Side-chain swaps in a nanobody directed at a Lentzea sigma factor domain protein

The target is an RNA polymerase sigma factor 70 region 4 type 2 domain-containing protein from Lentzea, possibly a single domain of it: MDDDHGRISTRRIADAFAELLPEHREVIMRAYCGASVTELAGALSVSEDIVKSRLHHGLRPFRSALQKNGVTVP

The starting nanobody, numbered sequentially like the target, is: QVQLQESGGGLVQAGGSLRLSCAASGGTVSDYAMGWFRQAPGKEREFVAASRELLGITYYADSVRGRFTISRDNAKNTVYLEMNSLKPEDTAVYYCAALRRGRFSWSDPSSYAFWGQGTQVTVSS

Here is the predicted structure of the unmutated complex.
């Protein structure tokens, strides 16, 4: 299927997740797939503030990993 | 169940601008990755834009990058698609959609659980 009209590569996204530290990977991957901060806090048995902190600290590495794997980020 | 309703479509001259709105009820747009898709007659539904506000990530199809902007107003529970420098090839029915839990292929229509009814955009030359 020759479809390159800005489509997001599933493989490249998965490779970017694999580059993250485990604690960042879990929160970022689940948030990427639609989990809310409240849902993450419940699932991980931590406060929402801890979830937000993990997301905040993981976003820069995640954006870097996306770019490294050929995914355009704003 | 999240219900989505698009509005703001219409007829516009090439080079013109429109802003589409997608009002949500039964759920909160900030809890979802939200996307815009479009479908021209006789063609497959194609990806236009998507965002996940919590992550600060926005994706655009190459054909619209630099011309279209996805945004949202959480107080109004509404997602927008601002369309500038419109071209005849942008003519389509535009749909907004919310991502299914556990999916990360944001450009694939099958990854989306909830869809609006669509709003027609027609760009005349």
């Amino acid at each position: 299927m020759d479809d390159d009209h800005g489509r997001i590569s599933t493989r490249r996204i998965a490779d970017a997740f694999a580059e993250l530290l485990p604690e960042h990977r879990e929160v970022i991957m689940r948030a990427y797939c639609g989990a809310s901060v409240t849902e993450l806090a419940g699932a991980l048995s931590v406060s929402e503030d801890i979830v937000k902190s993990r997301l905040h600290h993981g976003l820069r590495p995640f954006r870097s990993a996306l770019q490294k794997n050929g995914v355009t980020v704003p | 169940q999240v219900q989505l309703q698009e509005s703001g479509g219409g007829l516009v001259q090439a080079g013109g601008s429109l802003r589409l709105s997608c009002a949500a009820s039964g759920g909160t747009v900030s809890d979802y990755a939200m996307g815009w898709f479009r479908q021209a007659p006789g063609k497959e539904r194609e990806f236009v834009a998507a965002s996940r506000e919590l992550l600060g990530i926005t994706y655009y199809a190459d054909s619209v990058r630099g011309r279209f902007t996805i945004s949202r107003d959480n107080a109004k529970n509404t997602v927008y698609l601002e369309m500038n420098s419109l071209k005849p090839e942008d003519t389509a029915v535009y749909y907004c959609a919310a991502l299914r839990r556990g999916r990360f292929s944001w450009s694939d229509p099958s990854s989306y659980a909830f869809w609006g009814q669509g709003t027609q955009v027609t760009v005349s030359s």

All structures and outcomes described here are computed predictions rather than measurements.

In the presence of L54W+F104V+W106Y, predicted binding appears weaker than that of the starting design, the first baseline. Originally, binder L54 rests against target V37 and L55, F104 against target T10, I13, Y32 and C33, and W106 against target I8 and Y32, with a hydrogen bond to the Y32 backbone. The mutant cannot be placed reliably, so crowding at 54 and lost surface at 104 and 106 are only possible causes.

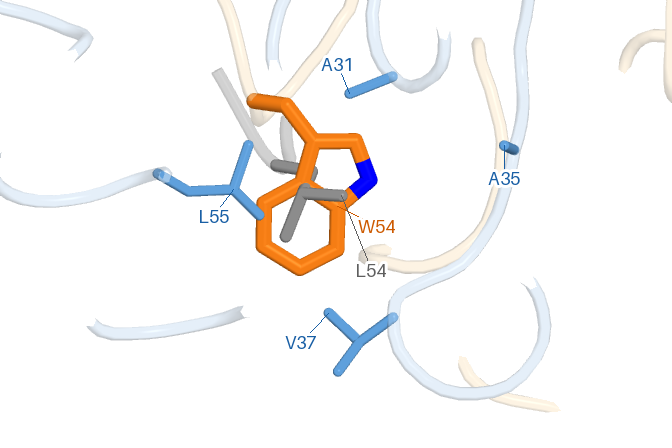
L54W beside target A31, A35, V37 and L55, with the old side chain gray, the new one orange and target residues blue. Only one of the repeated predictions is pictured each time, with dashes for its possible hydrogen bonds; the text goes by what most predictions agree on, which may be fewer bonds.

The L55M mutant's predicted affinity decreases. Binder L55, in CDR2, lies against target A31, Y32 and L59, whereas the methionine version finds no dependable binding position. Both residues are hydrophobic, which suggests that this site also selects for shape.

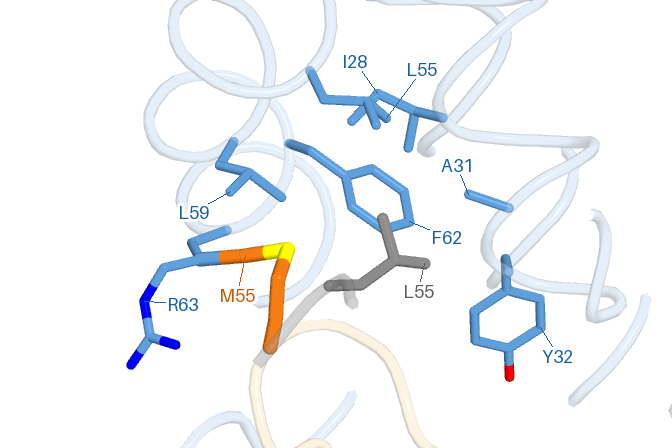
L55M among target I28, A31, Y32, L59 and F62.

Think of R52Y as a predicted downgrade to binding. Binder R52 hydrogen-bonds to the backbone of target A31 and A35 and leans on G34. The mutant's placement is uncertain, but a rigid ring may be poorly suited to reaching these backbone groups.

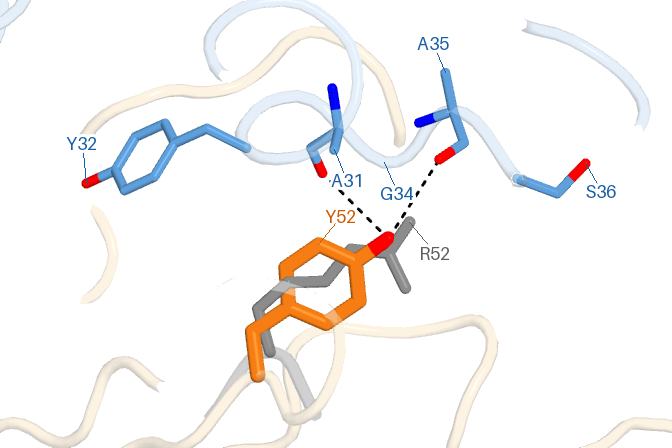
R52Y near target A31, G34 and A35.

For L55V+S107K+D108Y, the modelled interface binds worse, and no convincing complex emerges. Valine shortens the binder's hydrophobic side chain at 55. Lysine replaces a serine that hydrogen-bonds to the backbone of target I8 and touches R7, potentially bringing like charges together. Binder D108 has no persistent contact to lose, and the three effects cannot be separated.

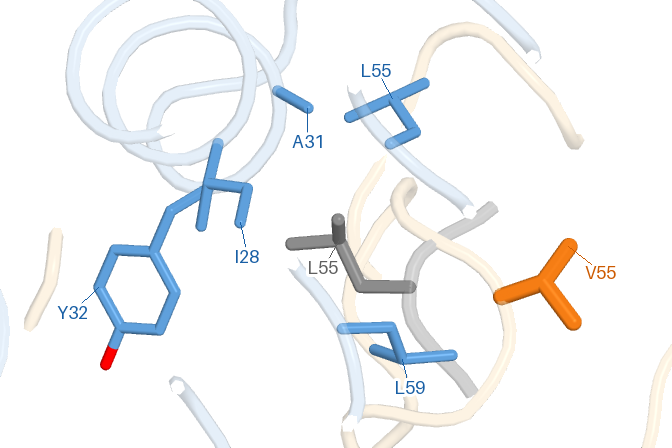
L55V with target I28, A31, Y32 and L59.

A33V+T58R+Y59W probably improves binding, according to the prediction, and becomes the baseline. Binder W59 gives up the tyrosine's contact and hydrogen bond with target Y32, keeps I8 and V71, and adds T72. Binder V33 newly grazes target Y32, R58 meets target P74 more lightly than threonine did, and L99 loses its hold on target C33. The broader ring at 59 may suit its largely nonpolar surroundings, although no swap is tested alone here.

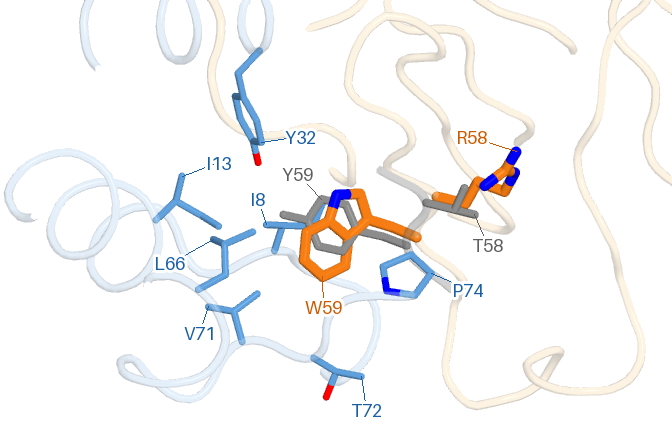
Y59W and T58R near target I8, Y32, V71, T72 and P74.

With D31I+R58K+R101V, predicted binding appears greatly diminished. In the baseline, binder D31 touches target S36, while R101 hydrogen-bonds to the backbone of target G34 and forms a salt bridge with E39. The mutant has no trustworthy pose. Placing nonpolar side chains beside these polar groups seems a likelier cause than the conservative swap at 58.

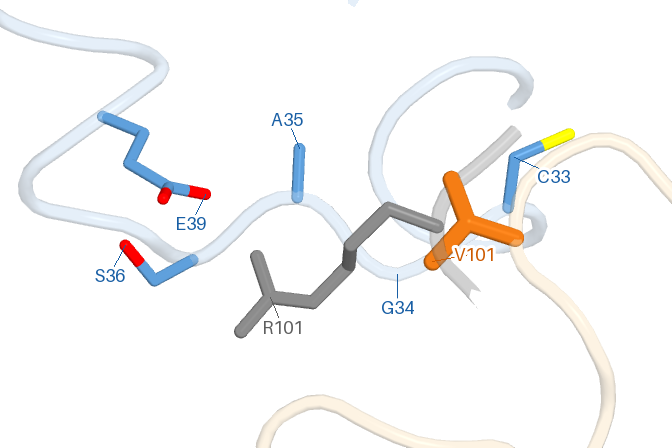
R101V beside target G34, A35 and E39.

The computed affinity of L55I+F104H+S107T falls. Binder I55 retains target Y32 and L59 and gains I28, but loses A31 and a backbone hydrogen bond to R63. Where F104 nestled against target T10, F17, M29, Y32 and C33, the more polar histidine only brushes T10, Y32 and C33. T107 lacks the serine's hydrogen bonds to the backbone of target G6 and I8. Each loss could contribute.

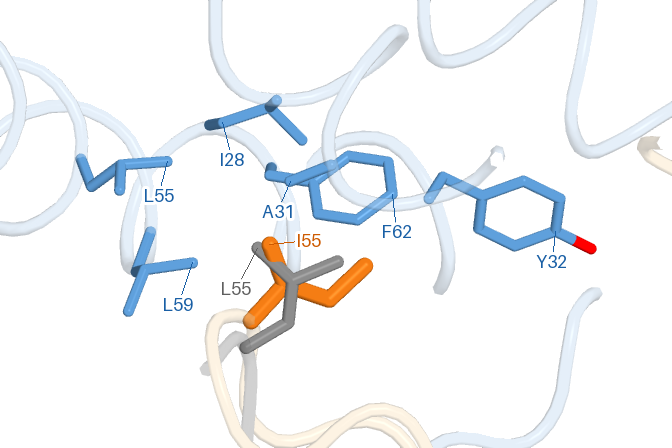
L55I among target I28, A31, Y32 and L59.

L99N+R101Q+F104A amounts to a large downgrade in predicted binding, with no reliable placement. Binder L99 only skims target Y32 in the baseline, but glutamine removes the charge that pairs with target E39, and alanine removes the ring that lies against target F17 and Y32. Together, these CDR3 swaps plausibly strip away too much of the interface.

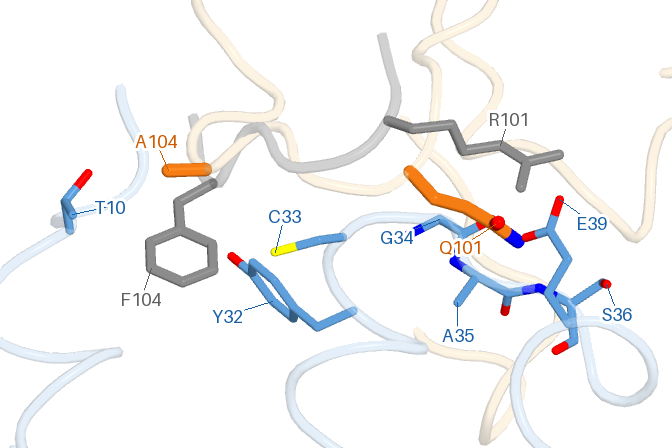
R101Q and F104A, laid onto the earlier design's pose, near target T10, Y32, C33, G34 and E39.

For R52N+L99F+S107E, the modelled interface binds far better, and all three swaps are carried forward. Binder N52 keeps the hydrogen bond to the backbone of target A31 while releasing G34 and A35, and nearby L54 gains target A31 and S36. F99 settles against target C33, which F104 now leaves. E107 hydrogen-bonds to the backbone of target R7 and I8, rather than G6 and I8. Its charge may complement R7, though no salt bridge appears. The smaller residue at 52 and the larger one at 99 may allow a closer fit, but the gain belongs to the set.

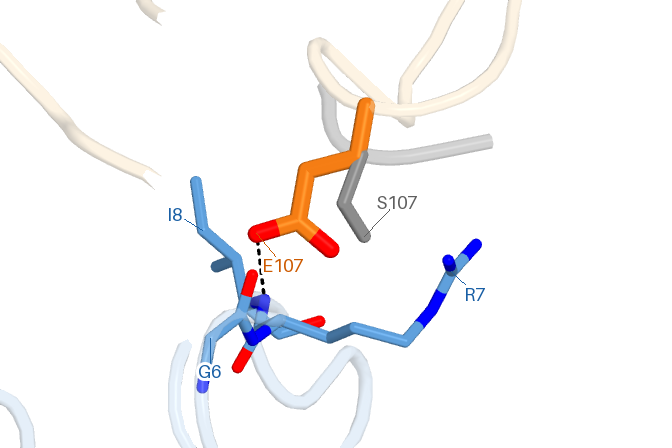
S107E alongside target G6, R7 and I8.

R58T probably makes no difference to predicted binding, so the baseline keeps arginine. Either binder residue makes only glancing contact with target P74. This reversal hints that the earlier gain from A33V+T58R+Y59W came from the other two swaps.

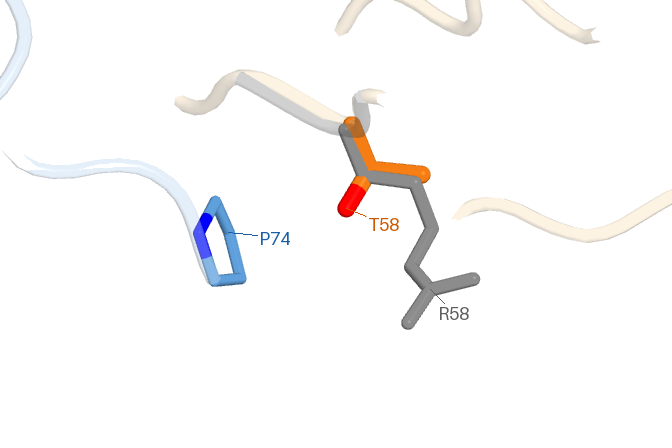
R58T next to target P74.

In the presence of G56E, predicted binding appears enhanced, and this mutant becomes the baseline. Binder position 56 keeps its backbone hydrogen bond to target R63, and the new side chain lies against target L59. The added surface probably helps, and a negative charge near R63 may too, although no salt bridge is modelled. The improvement comes despite binder E107 losing its hydrogen bond to target I8.

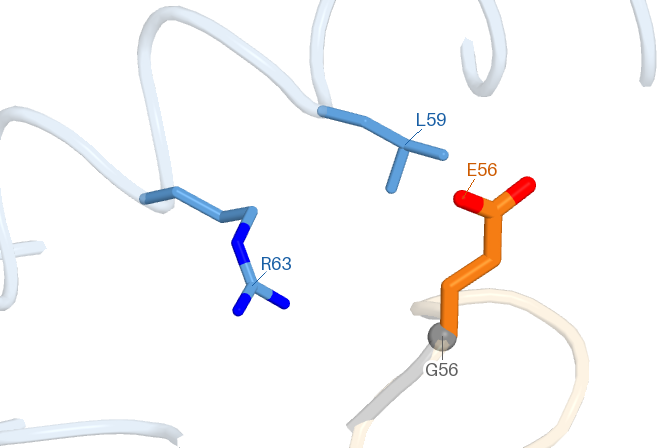
G56E with target L59 and R63.

The D31E+N52S+R58P mutant's predicted affinity drops sharply. Binder E31 only grazes target G34 and S36, loosening the aspartate's contact with S36. S52 makes no lasting contact, perhaps being too short to reach the backbone of target A31. Proline sits more firmly on target P74 but may strain CDR2. Renewed contact between binder E107 and target I8 does not compensate.

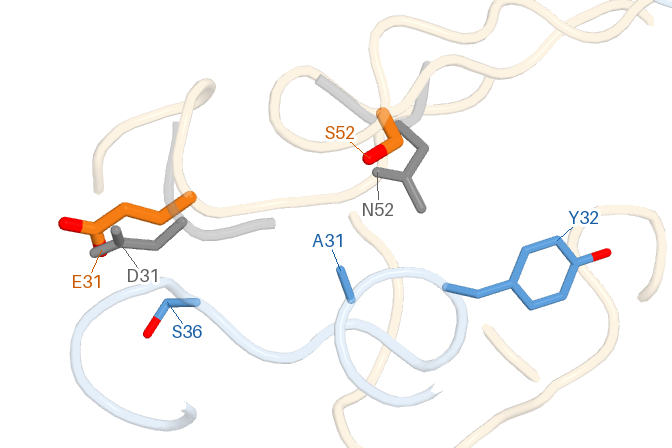
D31E and N52S near target A31, Y32 and S36.

Think of F99L as a step down in predicted binding. Binder F99 presses against target C33 and G34, whereas leucine only brushes these and Y32. Elsewhere, binder I57 loses target V73 and E107 gains target I8. This single reversal supports a real share for F99 in the earlier gain, probably because a flat ring covers this stretch better.

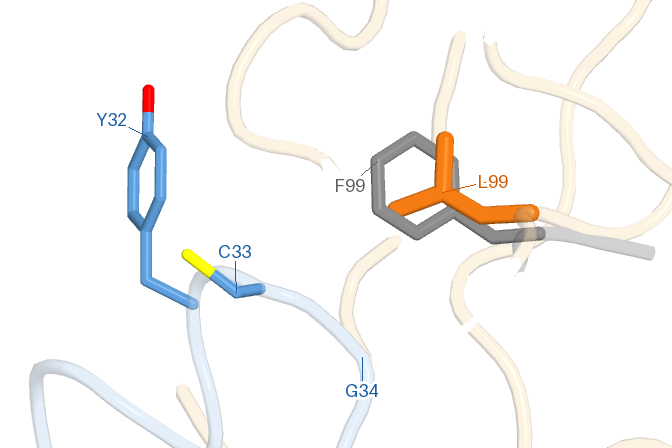
F99L beside target Y32, C33 and G34.

For R101T, the modelled interface binds about as well as before, and arginine stays. Binder T101 preserves the hydrogen bond to the backbone of target G34, rests on G34 and A35, and replaces the salt bridge to E39 with a hydrogen bond. Positive charge therefore seems dispensable here. Glutamine, also polar, was tried only alongside other swaps, so its own effect remains unknown.

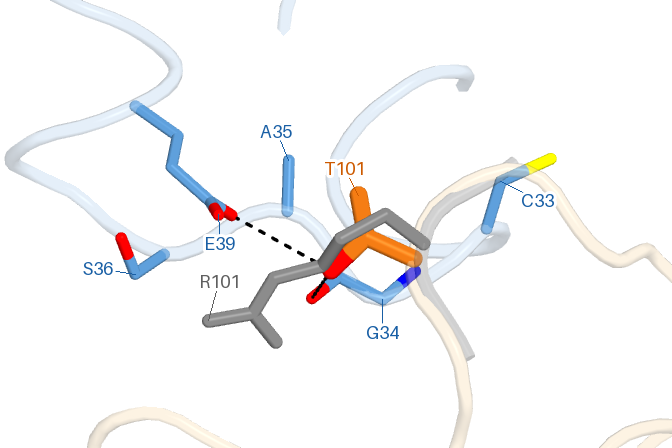
R101T with target G34, A35 and E39.

V33F+L55V+F104I probably impairs binding severely, and the prediction yields no credible complex. Binder V33 only skims target A31 and G34, where a ring might not fit. The other swaps shrink L55, which lies against target I28, A31, Y32 and L59, and F104, which lies against target T10, I13, F17 and Y32. Retaining hydrophobic character is apparently not enough.

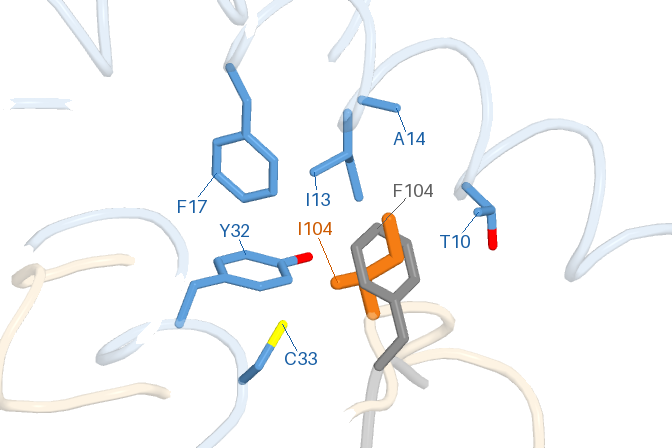
F104I among target T10, I13, F17 and Y32.

With L54G+F99E+R100H, predicted binding appears much weaker, and the pose is unresolved. Glycine removes the binder side chain that contacts target A31, S36, V37 and L55. Glutamate puts a charge where F99 covers target C33 and G34, residues that binder R100 touches only lightly. Lost nonpolar contact is a reasonable but unproven explanation.

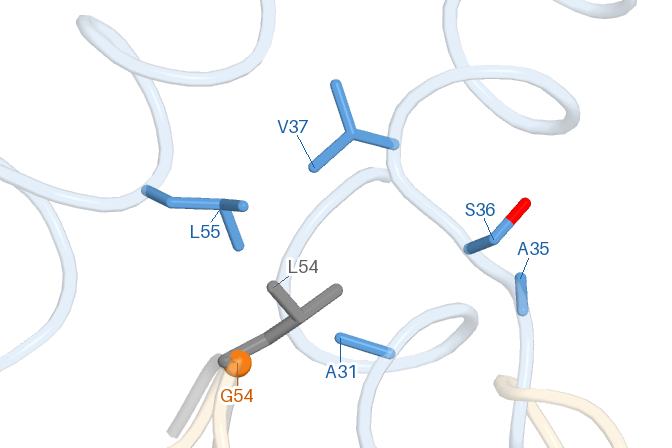
L54G, laid onto the earlier design's pose, near target A31, S36, V37 and L55.

The best design overall is the G56E mutant, which carries A33V+R52N+G56E+T58R+Y59W+L99F+S107E. It is predicted to bind far better than the starting design, with a confidently modelled interface. Its sequence is: QVQLQESGGGLVQAGGSLRLSCAASGGTVSDYVMGWFRQAPGKEREFVAASNELLEIRWYADSVRGRFTISRDNAKNTVYLEMNSLKPEDTAVYYCAAFRRGRFSWEDPSSYAFWGQGTQVTVSS

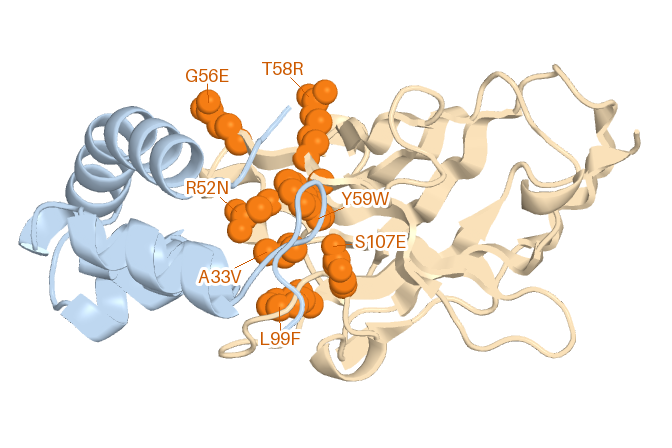
The final complex, with the target pale blue, the binder pale orange and side chains that differ from the start as orange spheres.

The predictions favor a binder that surrounds target A31 to G34 with well-fitted hydrophobic side chains while hydrogen-bonding to their backbone. In CDR2, this means leucines at 54 and 55, the latter against target I28, Y32 and L59, and glutamate at 56 beside target L59 and R63. The best design also has N52 bonding to target A31 and W59 against target I8, V71 and P74, though neither swap was isolated. In CDR3, the predictions favor aromatic rings: F99 over target C33 and G34, F104 against target I13, F17 and Y32, and W106 against target I8 and Y32. Binder G102 bonds backbone to backbone with target C33. Position 101 accepts arginine or threonine, both of which engage target G34 and E39, and the same pair is interchangeable at 58.

The clearest swaps to avoid, each predicted to weaken binding alone, are tyrosine at binder position 52, methionine at 55 and leucine at 99. Every mutant that replaces binder L54, F104 or W106 also fares worse, although always with other swaps present, so these side chains are most prudently left intact.